# Tuning a nanobody against an ArsR/SmtB family metalloregulator

The target, an ArsR/SmtB family transcription factor from Gammaproteobacteria: MSPLSFYKCLADDTRLKILLLLVTHKSLCVCDLIDALSLSQPKISRHLADLRKCNVVEAQRQGKWMYYQLHTGLPEWAQRVLKTTEQANQDYMQEAYNRLEHAMSNNCQETSS

The starting nanobody: EVQLVESGGGLVQPGGSLRLSCAASWFISISLAYIGWVRRAPGKGEELVARILVYSGDTYYADSVKGRFTISADISKNTAYLQMNSLRVEDTAVYYCARRDIILRFSGRPVIWGQGTLVTVSS

The two are predicted to dock like this:
Amino acid sequence: MSPLSFYKCLADDTRLKILLLLVTHKSLCVCDLIDALSLSQPKISRHLADLRKCNVVEAQRQGKWMYYQLHTGLPEWAQRVLKTTEQANQDYMQEAYNRLEHAMSNNCQETSS
Amino acid sequence: EVQLVESGGGLVQPGGSLRLSCAASWFISISLAYIGWVRRAPGKGEELVARILVYSGDTYYADSVKGRFTISADISKNTAYLQMNSLRVEDTAVYYCARRDIILRFSGRPVIWGQGTLVTVSS
């Protein structure tokens, strides 16, 4: 993955927030992302498709839900860029963190074991 | 590989103070996590001493330590702290740092534990 390709993939408010949420949590489902970002499912799904296309996230089905994580092939320098960005920019993510906390009990049902 | 490293334990007289640190490895985020301190004295069970939800600053303290202990976190250093003041002999224990994810439906995810740091309070 080239640095330019990686940074182009990050250059969107929604995609960046998805990636920073995936830094804080190894695996999130579409409903977690919908709740955290307060966006429609079609919008979240489109951005996730873009992130998959640029090889920054990967998806795995668990039961009836799709779960997303940072791509396992993501080089360490790219992982560190995302981690440093999350660490230094808590204010950027504050509303998403609050929404995700308040929504946690019910929205993505039961994962298969 | 070591994911959480505790430090700051030691021997102290009653009434003294210690500050424990829990440093997470760079690849472990503490933002959307509970970081807590659990202590175990010889012959006793585990006691949750204090816990913080790092991004919000929300805290919990066991009744036995309220007003004496303060938990905090510094996200820029990826580190949580337990300030222990007015220490008593009964605070003598091994103190373990633990990290748990905020998402409850993943309650089966492993809690990440440190190796522990010994605190001894004696005259």
């Amino acid at each position: 993955m080239s640095p330019l390709s990686f940074y182009k993939c990050l250059a969107d408010d929604t995609r960046l927030k998805i990636l920073l949420l995936l830094v804080t949590h190894k695996s999130l489902c579409v409903c977690d992302l919908i709740d955290a970002l307060s966006l429609s499912q079609p919008k979240i799904s489109r951005h996730l498709a873009d992130l998959r296309k640029c090889n920054v996230v990967e998806a795995q089905r668990q039961g009836k839900w799709m779960y997303y994580q940072l791509h396992t092939g993501l080089p360490e320098w790219a992982q560190r860029v995302l981690k440093t960005t999350e660490q230094a920019n808590q204010d950027y993510m504050q509303e998403a963190y609050n929404r995700l906390e308040h929504a946690m009990s019910n929205n993505c049902q039961e994962t298969s074991s | 590989e070591v994911q959480l490293v505790e430090s700051g334990g030691g021997l102290v007289q009653p009434g003294g103070s210690l500050r424990l640190s829990c440093a997470a490895s760079w690849f472990i985020s503490i933002s959307l996590a509970y970081i807590g301190w659990v202590r175990r004295a010889p012959g006793k069970g585990e006691e949750l001493v204090a816990r913080i939800l790092v991004y919000s600053g929300d805290t919990y303290y066991a009744d036995s330590v309220k007003g004496r202990f303060t938990i905090s976190a510094d996200i820029s250093k990826n580190t949580a702290y337990l300030q222990m003041n007015s220490l008593r002999v009964e605070d003598t224990a091994v103190y373990y740092c633990a990290r748990r994810d905020i998402i409850l439906r993943f309650s089966g995810r492993p809690v990440i534990w440190g190796q522990g740091t010994l605190v001894t309070v004696s005259s």

The site was mostly helical. The binder's CDR1 lay against target Val23, Thr24 and residues from Glu76 to Tyr97, with framework Ile75 alongside. CDR2 faced target Tyr97, Asn98 and Glu101, while CDR3 reached target His25, Asp32, Tyr67 and Met104.

All structures and changes in binding here were computed, and none was measured. Numbering is sequential along each chain, not by an antibody scheme. Every mutation was on the binder, and each variant was built on and compared with the reference, meaning the best design so far.

## Variant 1

With Trp26 to Glu, Ser31 to His and Ile102 to Tyr, predicted association was strongly disfavored relative to the reference. Trp26 had rested against target Glu76, Gln79 and Arg80, Ser31 had hydrogen-bonded to target Glu86 and Gln90, and Ile102 had touched target Glu101. No reliable pose emerged, so lost aromatic packing is only a possible cause.

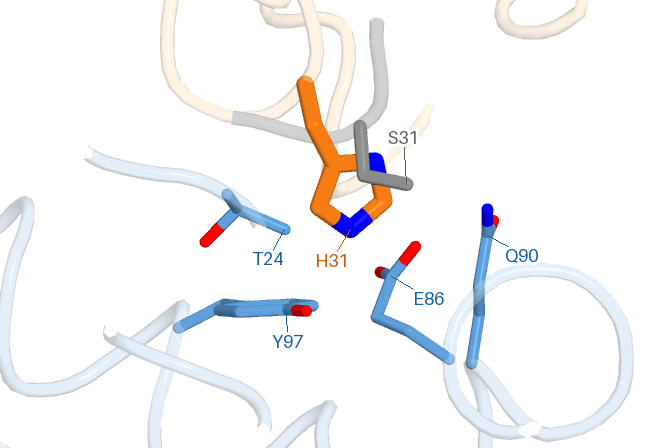
Ser31 to His near target Glu86 and Gln90, with the old side chain gray, the new one orange and target residues blue. Dashes in these pictures mark polar contacts in a single prediction; some don't hold up in repeat predictions, and the text doesn't count them.

## Variant 2

The binding prediction for Ile28 to Leu plus Ser29 to Glu was a large loss. Ile28 had only grazed target Lys83, whereas Ser29 had sat against target Val23 and Thr24. The complex could not be modelled with confidence, but a long, acidic side chain may fit that spot poorly.

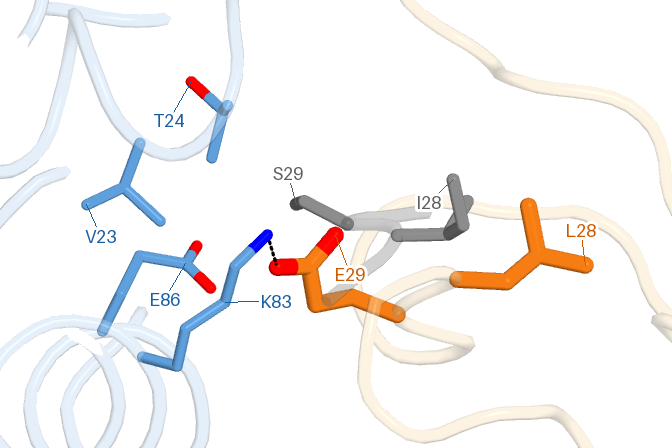
Ser29 to Glu and Ile28 to Leu, with target Val23, Thr24, Lys83 and Glu86.

## Variant 3

Leu32 to Gly with Tyr55 to Arg left predicted affinity about as it was, so the reference stayed. Glycine gave up leucine's packing against target Thr24 and Tyr97. Arg55 lost tyrosine's contact with target Asn98 but kept Tyr97, formed salt bridges to Glu86 and Glu101, and hydrogen-bonded to Gln90. The new charge pairs may have offset the lost packing.

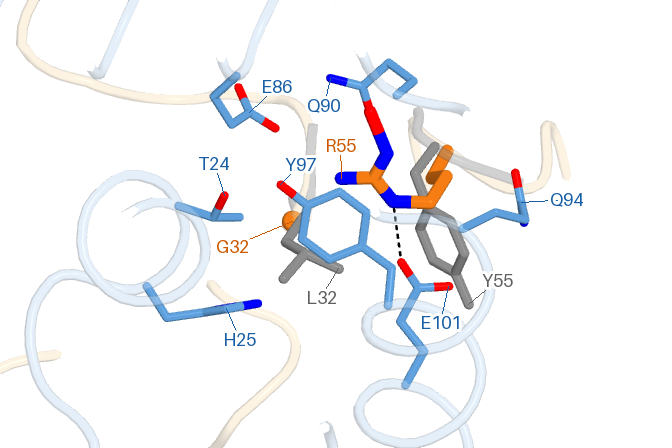
Tyr55 to Arg and Leu32 to Gly, with target Thr24, Glu86, Tyr97 and Glu101.

## Variant 4

Once Tyr55 to Gly and Arg105 to Tyr were in the sequence, expected affinity was far lower. Tyr55 had contacted target Tyr97, Asn98 and Glu101, and Arg105 had formed a salt bridge with target Asp32. Removing both the ring and the charge plausibly weakened two loops at once, though there was no dependable pose to check.

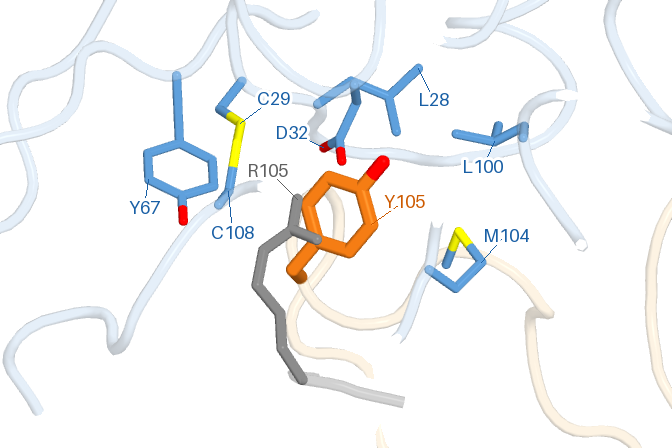
Arg105 to Tyr laid onto the reference pose, with target Asp32 and Cys108.

## Variant 5

For the binder carrying Ile103 to Gly and Phe106 to Arg, modelled association was favored, and this became the reference. Phe106 had leaned on target His25 and Tyr67. Arginine stayed against Tyr67, hydrogen-bonded to it and added a salt bridge to target Asp32, suggesting that this patch suits a polar partner.

Gly103 surrendered isoleucine's contacts with target His25, Leu28 and Met104, but its flexibility may have let the loop settle, since binder Leu104 now met His25. Binder Ser29 also gained a hydrogen bond to target Glu86.

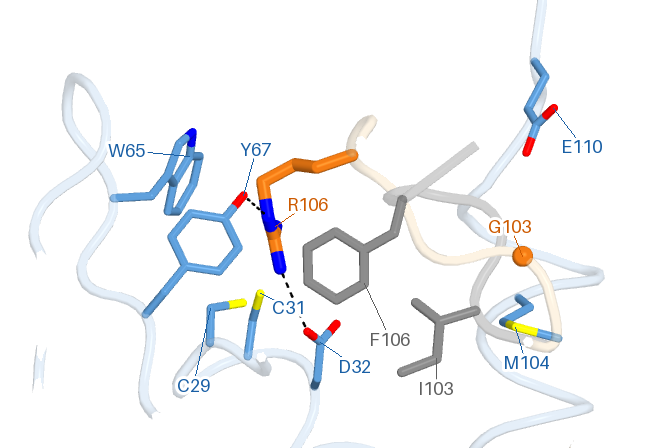
Phe106 to Arg and Ile103 to Gly, with the old binder laid onto the new pose near target Asp32, Tyr67 and Met104.

## Variant 6

The computed call for Trp26 to Glu plus Arg106 to Trp was a loss of binding. Glu26 made a backbone hydrogen bond to target Lys83 but did not replace the ring's packing on target Glu76, Gln79 and Arg80. Trp106 lay against target Trp65, abandoning arginine's bonds to Asp32 and Tyr67. Either change could explain the drop.

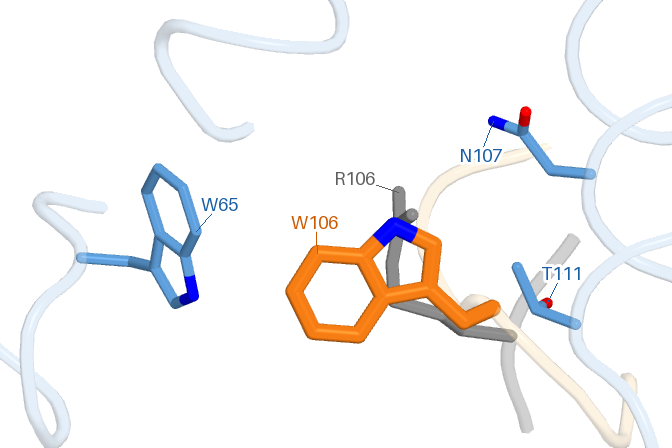
Arg106 to Trp, with the old binder laid onto the new pose near target Trp65.

## Variant 7

Ile28 to Asp with Ile102 to Thr sharply weakened predicted affinity. Ile28 had been peripheral, but Ile102 had nestled among target His25, Leu100, Glu101 and Met104. A smaller, polar threonine would probably cover that partly hydrophobic surface less well, although the variant could not be placed reliably.

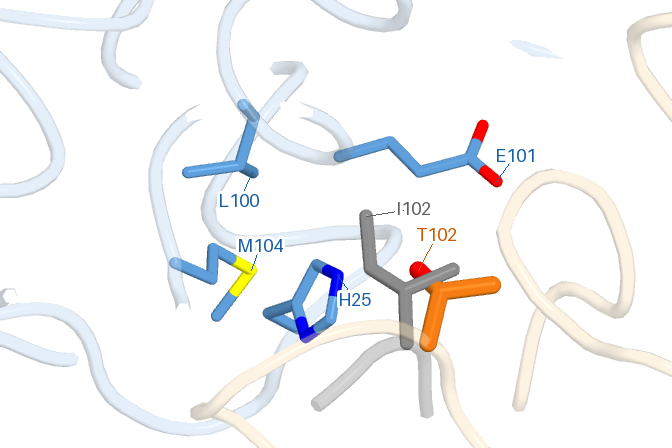
Ile102 to Thr, with target His25, Leu100, Glu101 and Met104.

## Variant 8

With Gly103 to Trp and Arg106 to Trp in place, computed affinity was much lower. Arginine's bonds to target Asp32 and Tyr67 disappeared, and the two rings merely brushed target Glu101 and Met104. The binder shifted, and its Ser29 lost target Val23 and Glu86. The added bulk apparently did not fit the earlier pose.

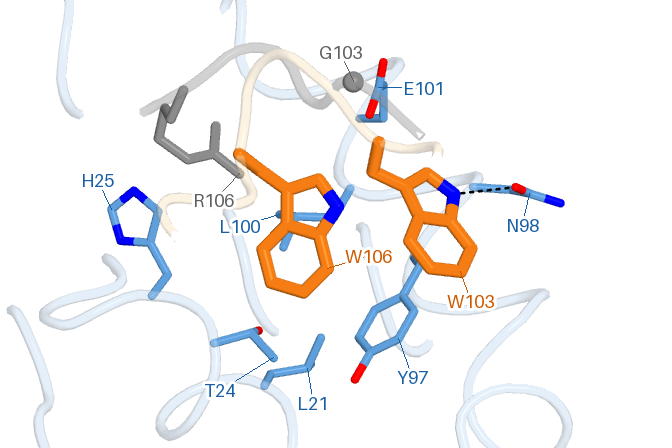
Arg106 to Trp and Gly103 to Trp, with the old binder laid onto the new pose near target His25, Tyr97 and Glu101.

## Variant 9

For Ser31 to Tyr with Leu104 to Val, predicted association was heavily disfavored. Ser31 had hydrogen-bonded to target Glu86 and Gln90 beside Tyr97, and Leu104 had touched target His25. Tyrosine may have been too large for serine's niche, but no trustworthy pose was available to show it.

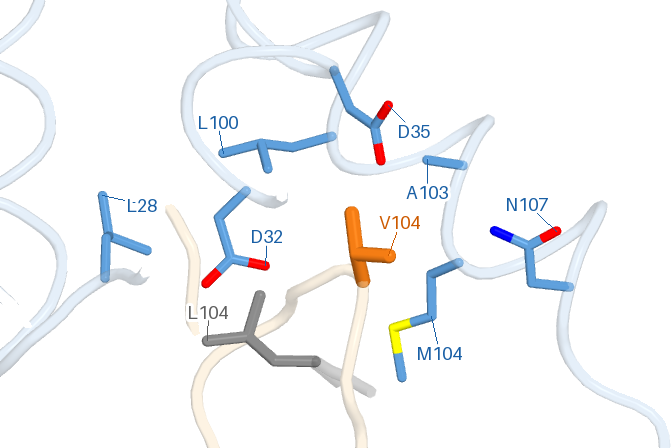
Leu104 to Val, with target Leu28, Asp32, Leu100 and Met104.

## Variant 10

The binding prediction for Ser31 to Asn, Asp101 to Tyr and Ile102 to Asn was a steep loss. These changed the serine bonded to target Glu86 and Gln90, along with two residues lying against target His25. The pose was uncertain, though a cost for making binder position 102 polar would agree with variant 7.

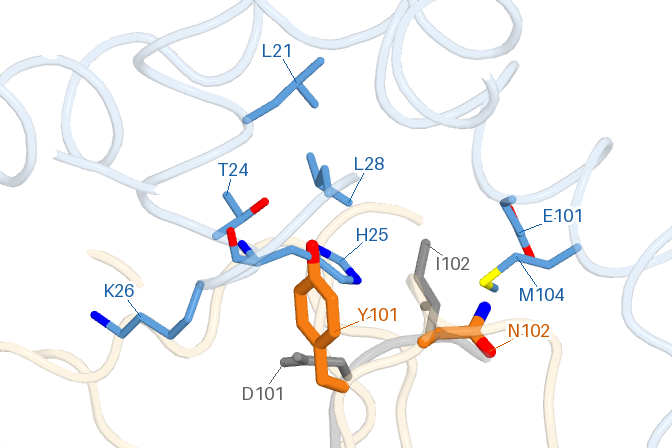
Ile102 to Asn and Asp101 to Tyr laid onto the reference pose, with target His25, Glu101 and Met104.

## Variant 11

Tyr55 to Ile with Arg106 to Trp greatly reduced modelled affinity. Isoleucine could not supply tyrosine's side-chain hydrogen bond to target Glu101, nor tryptophan the salt bridge to target Asp32. Losing partners for both acids is a reasonable explanation, but no convincing complex was obtained.

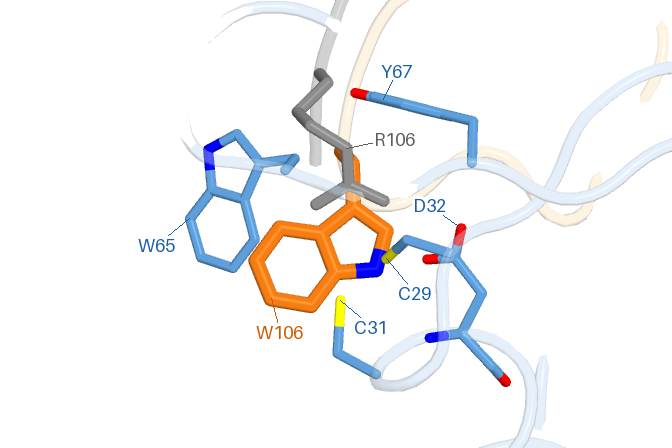
Arg106 to Trp laid onto the reference pose, with target Asp32, Trp65 and Tyr67.

## Variant 12

Once Ser29 to Arg, Leu32 to Asp and Gly103 to Gln were introduced, expected affinity was far lower. Ser29 and Leu32 had together covered target Val23, Thr24, His25 and Tyr97, while Gly103 had made little contact. Burying two charges on that surface may have been costly, though the binder's placement was unresolved.

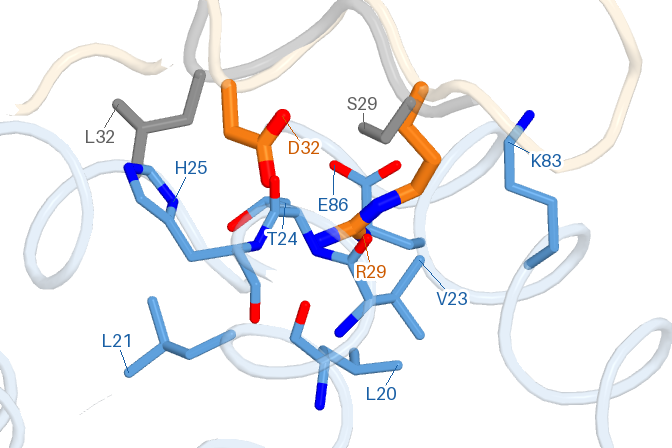
Ser29 to Arg and Leu32 to Asp laid onto the reference pose, with target Val23, Thr24 and His25.

## Variant 13

With Leu32 to Phe and Arg106 to Tyr, predicted association was favored over the reference, and both mutations were carried forward. Phe32 kept leucine's contacts with target Thr24, His25 and Tyr97 and extended to Leu100 and Glu101. Tyr106 stayed against target Tyr67 and replaced the salt bridge to Asp32 with a hydrogen bond, so a positive charge seemed dispensable there. Fuller packing may have outweighed binder Ser31 losing target Gln90 and Tyr97.

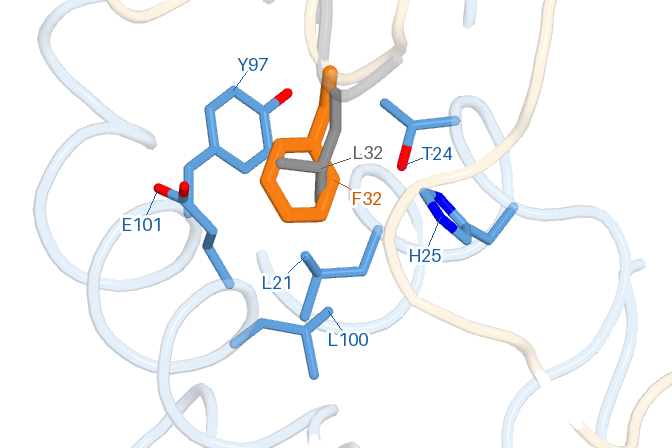
Leu32 to Phe, with target Thr24, His25, Tyr97, Leu100 and Glu101.

## Variant 14

The computed call for Leu53 to Ile, Val54 to Pro and Asp58 to Lys was a gain in binding, making this the reference. Asp58 had lacked a steady partner, and in the starting design it had sat near the like-charged target Glu101. Lys58 formed a salt bridge with that glutamate. Ile53 touched it less than leucine had, and position 54 made no lasting contact before or after. The charge reversal is the likeliest contributor, but it was not tested alone.

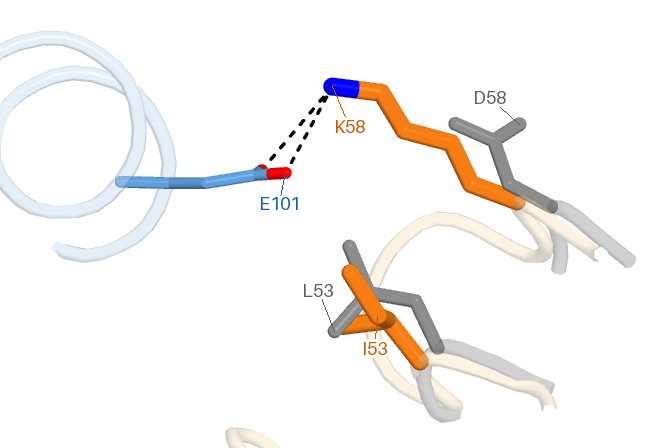
Leu53 to Ile and Asp58 to Lys, with target Glu101.

## Variant 15

Ser29 to His with Phe32 to Thr weakened predicted affinity severely. His29 hydrogen-bonded to the backbone of target Val23 and Thr24 but lost serine's bond to Glu86. Thr32 fell short of target Leu100 and Glu101. Hydrogen bonds from binder Trp26, Ser76 and Arg99 also vanished, suggesting a wider loosening.

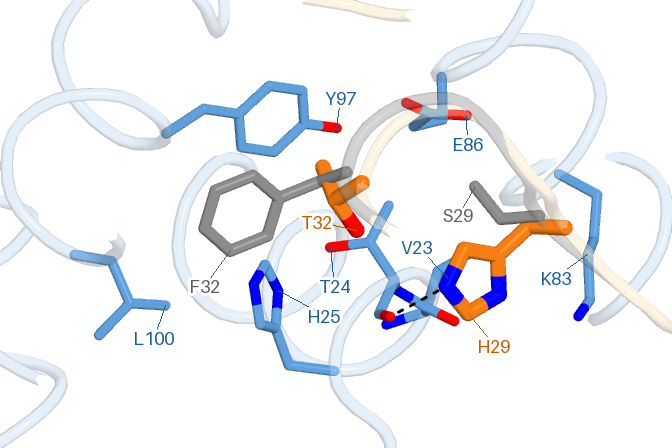
Phe32 to Thr and Ser29 to His, with target Val23, Thr24, Glu86 and Leu100.

## Variant 16

With Phe32 to Trp and Tyr55 to Ile in the sequence, modelled affinity was much lower. Trp32 kept most of phenylalanine's contacts, missing only target Glu101. Ile55 still touched target Tyr97 but lost the hydrogen bonds to its backbone and to Glu101. Binder Ile102 also lost its backbone bond to target His25, so the cost may have been largely polar.

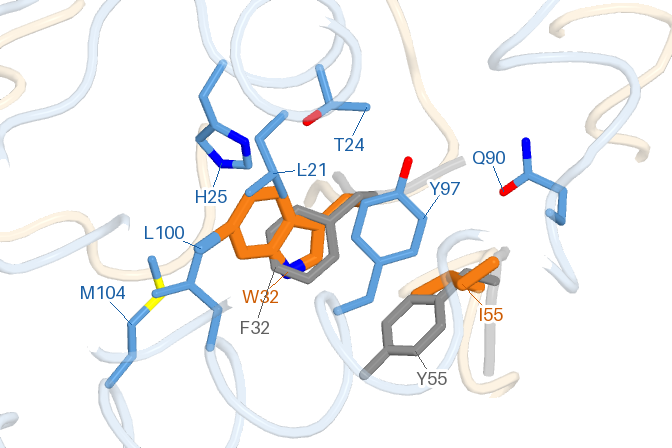
Phe32 to Trp and Tyr55 to Ile, with target His25, Gln90, Tyr97 and Leu100.

## Variant 17

For the binder carrying Ser29 to Thr, Ser31 to Thr and Tyr55 to Arg, computed association was strongly disfavored. Thr29 hardly reached target Val23 and Thr24 and lost the bond to Glu86, while Thr31 kept its own. Arg55 paired with target Glu101, but binder Lys58 no longer did. The two cations may have competed for one acid, which could not have happened in variant 3.

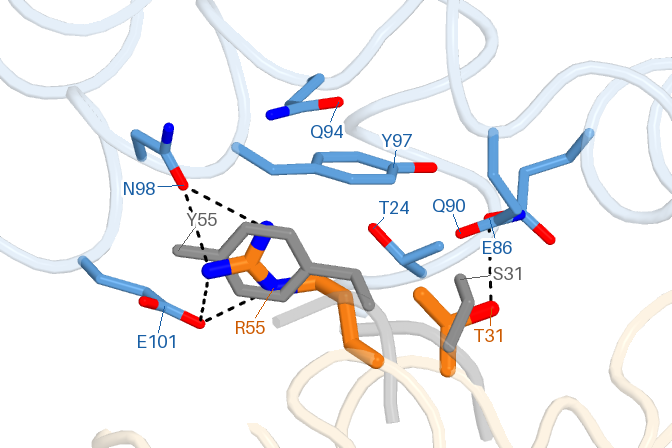
Tyr55 to Arg and Ser31 to Thr, with target Glu86, Tyr97, Asn98 and Glu101.

## Variant 18

The binding prediction for Ile28 to Pro plus Lys58 to Arg was a loss. Arg58 preserved the salt bridge to target Glu101. Pro28 met target Thr24, where isoleucine had only skimmed Lys83, but the pose moved. Binder Trp26 lost target Glu76, and binder Ser29 lost target Thr24 and Lys83. Proline's constrained backbone may have reshaped CDR1.

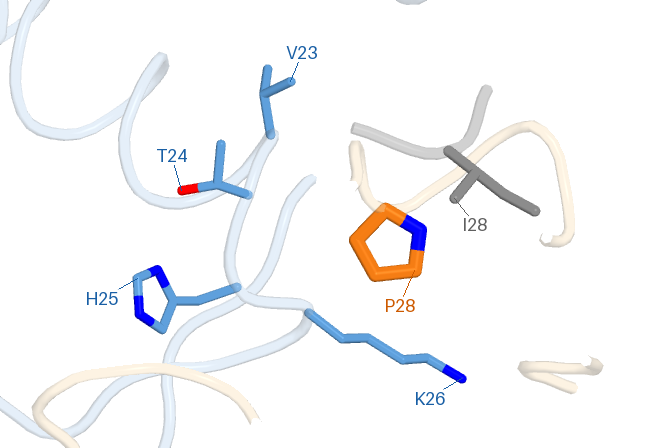
Ile28 to Pro, with target Val23, Thr24, His25 and Lys26.

## The best design and what the target wants

Variant 14 was the best overall, with predicted binding far better than the start: EVQLVESGGGLVQPGGSLRLSCAASWFISISFAYIGWVRRAPGKGEELVARIIPYSGKTYYADSVKGRFTISADISKNTAYLQMNSLRVEDTAVYYCARRDIGLRYSGRPVIWGQGTLVTVSS

It carried Leu32 to Phe, Leu53 to Ile, Val54 to Pro, Asp58 to Lys, Ile103 to Gly and Phe106 to Tyr, and its interface was modelled with confidence.

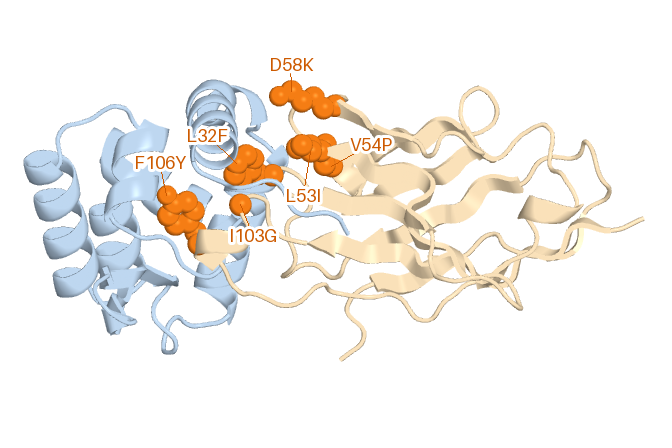
The final complex, with the target pale blue, the binder pale orange and side chains that differ from the start as orange spheres.

No mutation was tested alone, so the preferences at each position are inferences. In CDR1, the predictions favor Trp26 against target Glu76, Gln79 and Arg80, small serines at 29 and 31 bonding to target Glu86, and Phe32 spanning target Thr24, His25, Tyr97 and Leu100. Framework Ile75 and Ser76 add backbone bonds to target Gln87.

In CDR2, they favor Tyr55 for both packing and hydrogen bonding, and a positive Lys58 facing target Glu101. In CDR3, they favor hydrophobic Ile102, glycine at 103, and tyrosine or arginine at 106 to meet target Asp32, although the final model showed only packing there.

The predictions argue against enlarging binder positions 29 and 31, making 102 polar, or placing glutamate at 26, glycine or isoleucine at 55, or tryptophan at 106. Every variant that changed binder Ile28 also fared worse, so a residue that makes little contact is not necessarily free to mutate.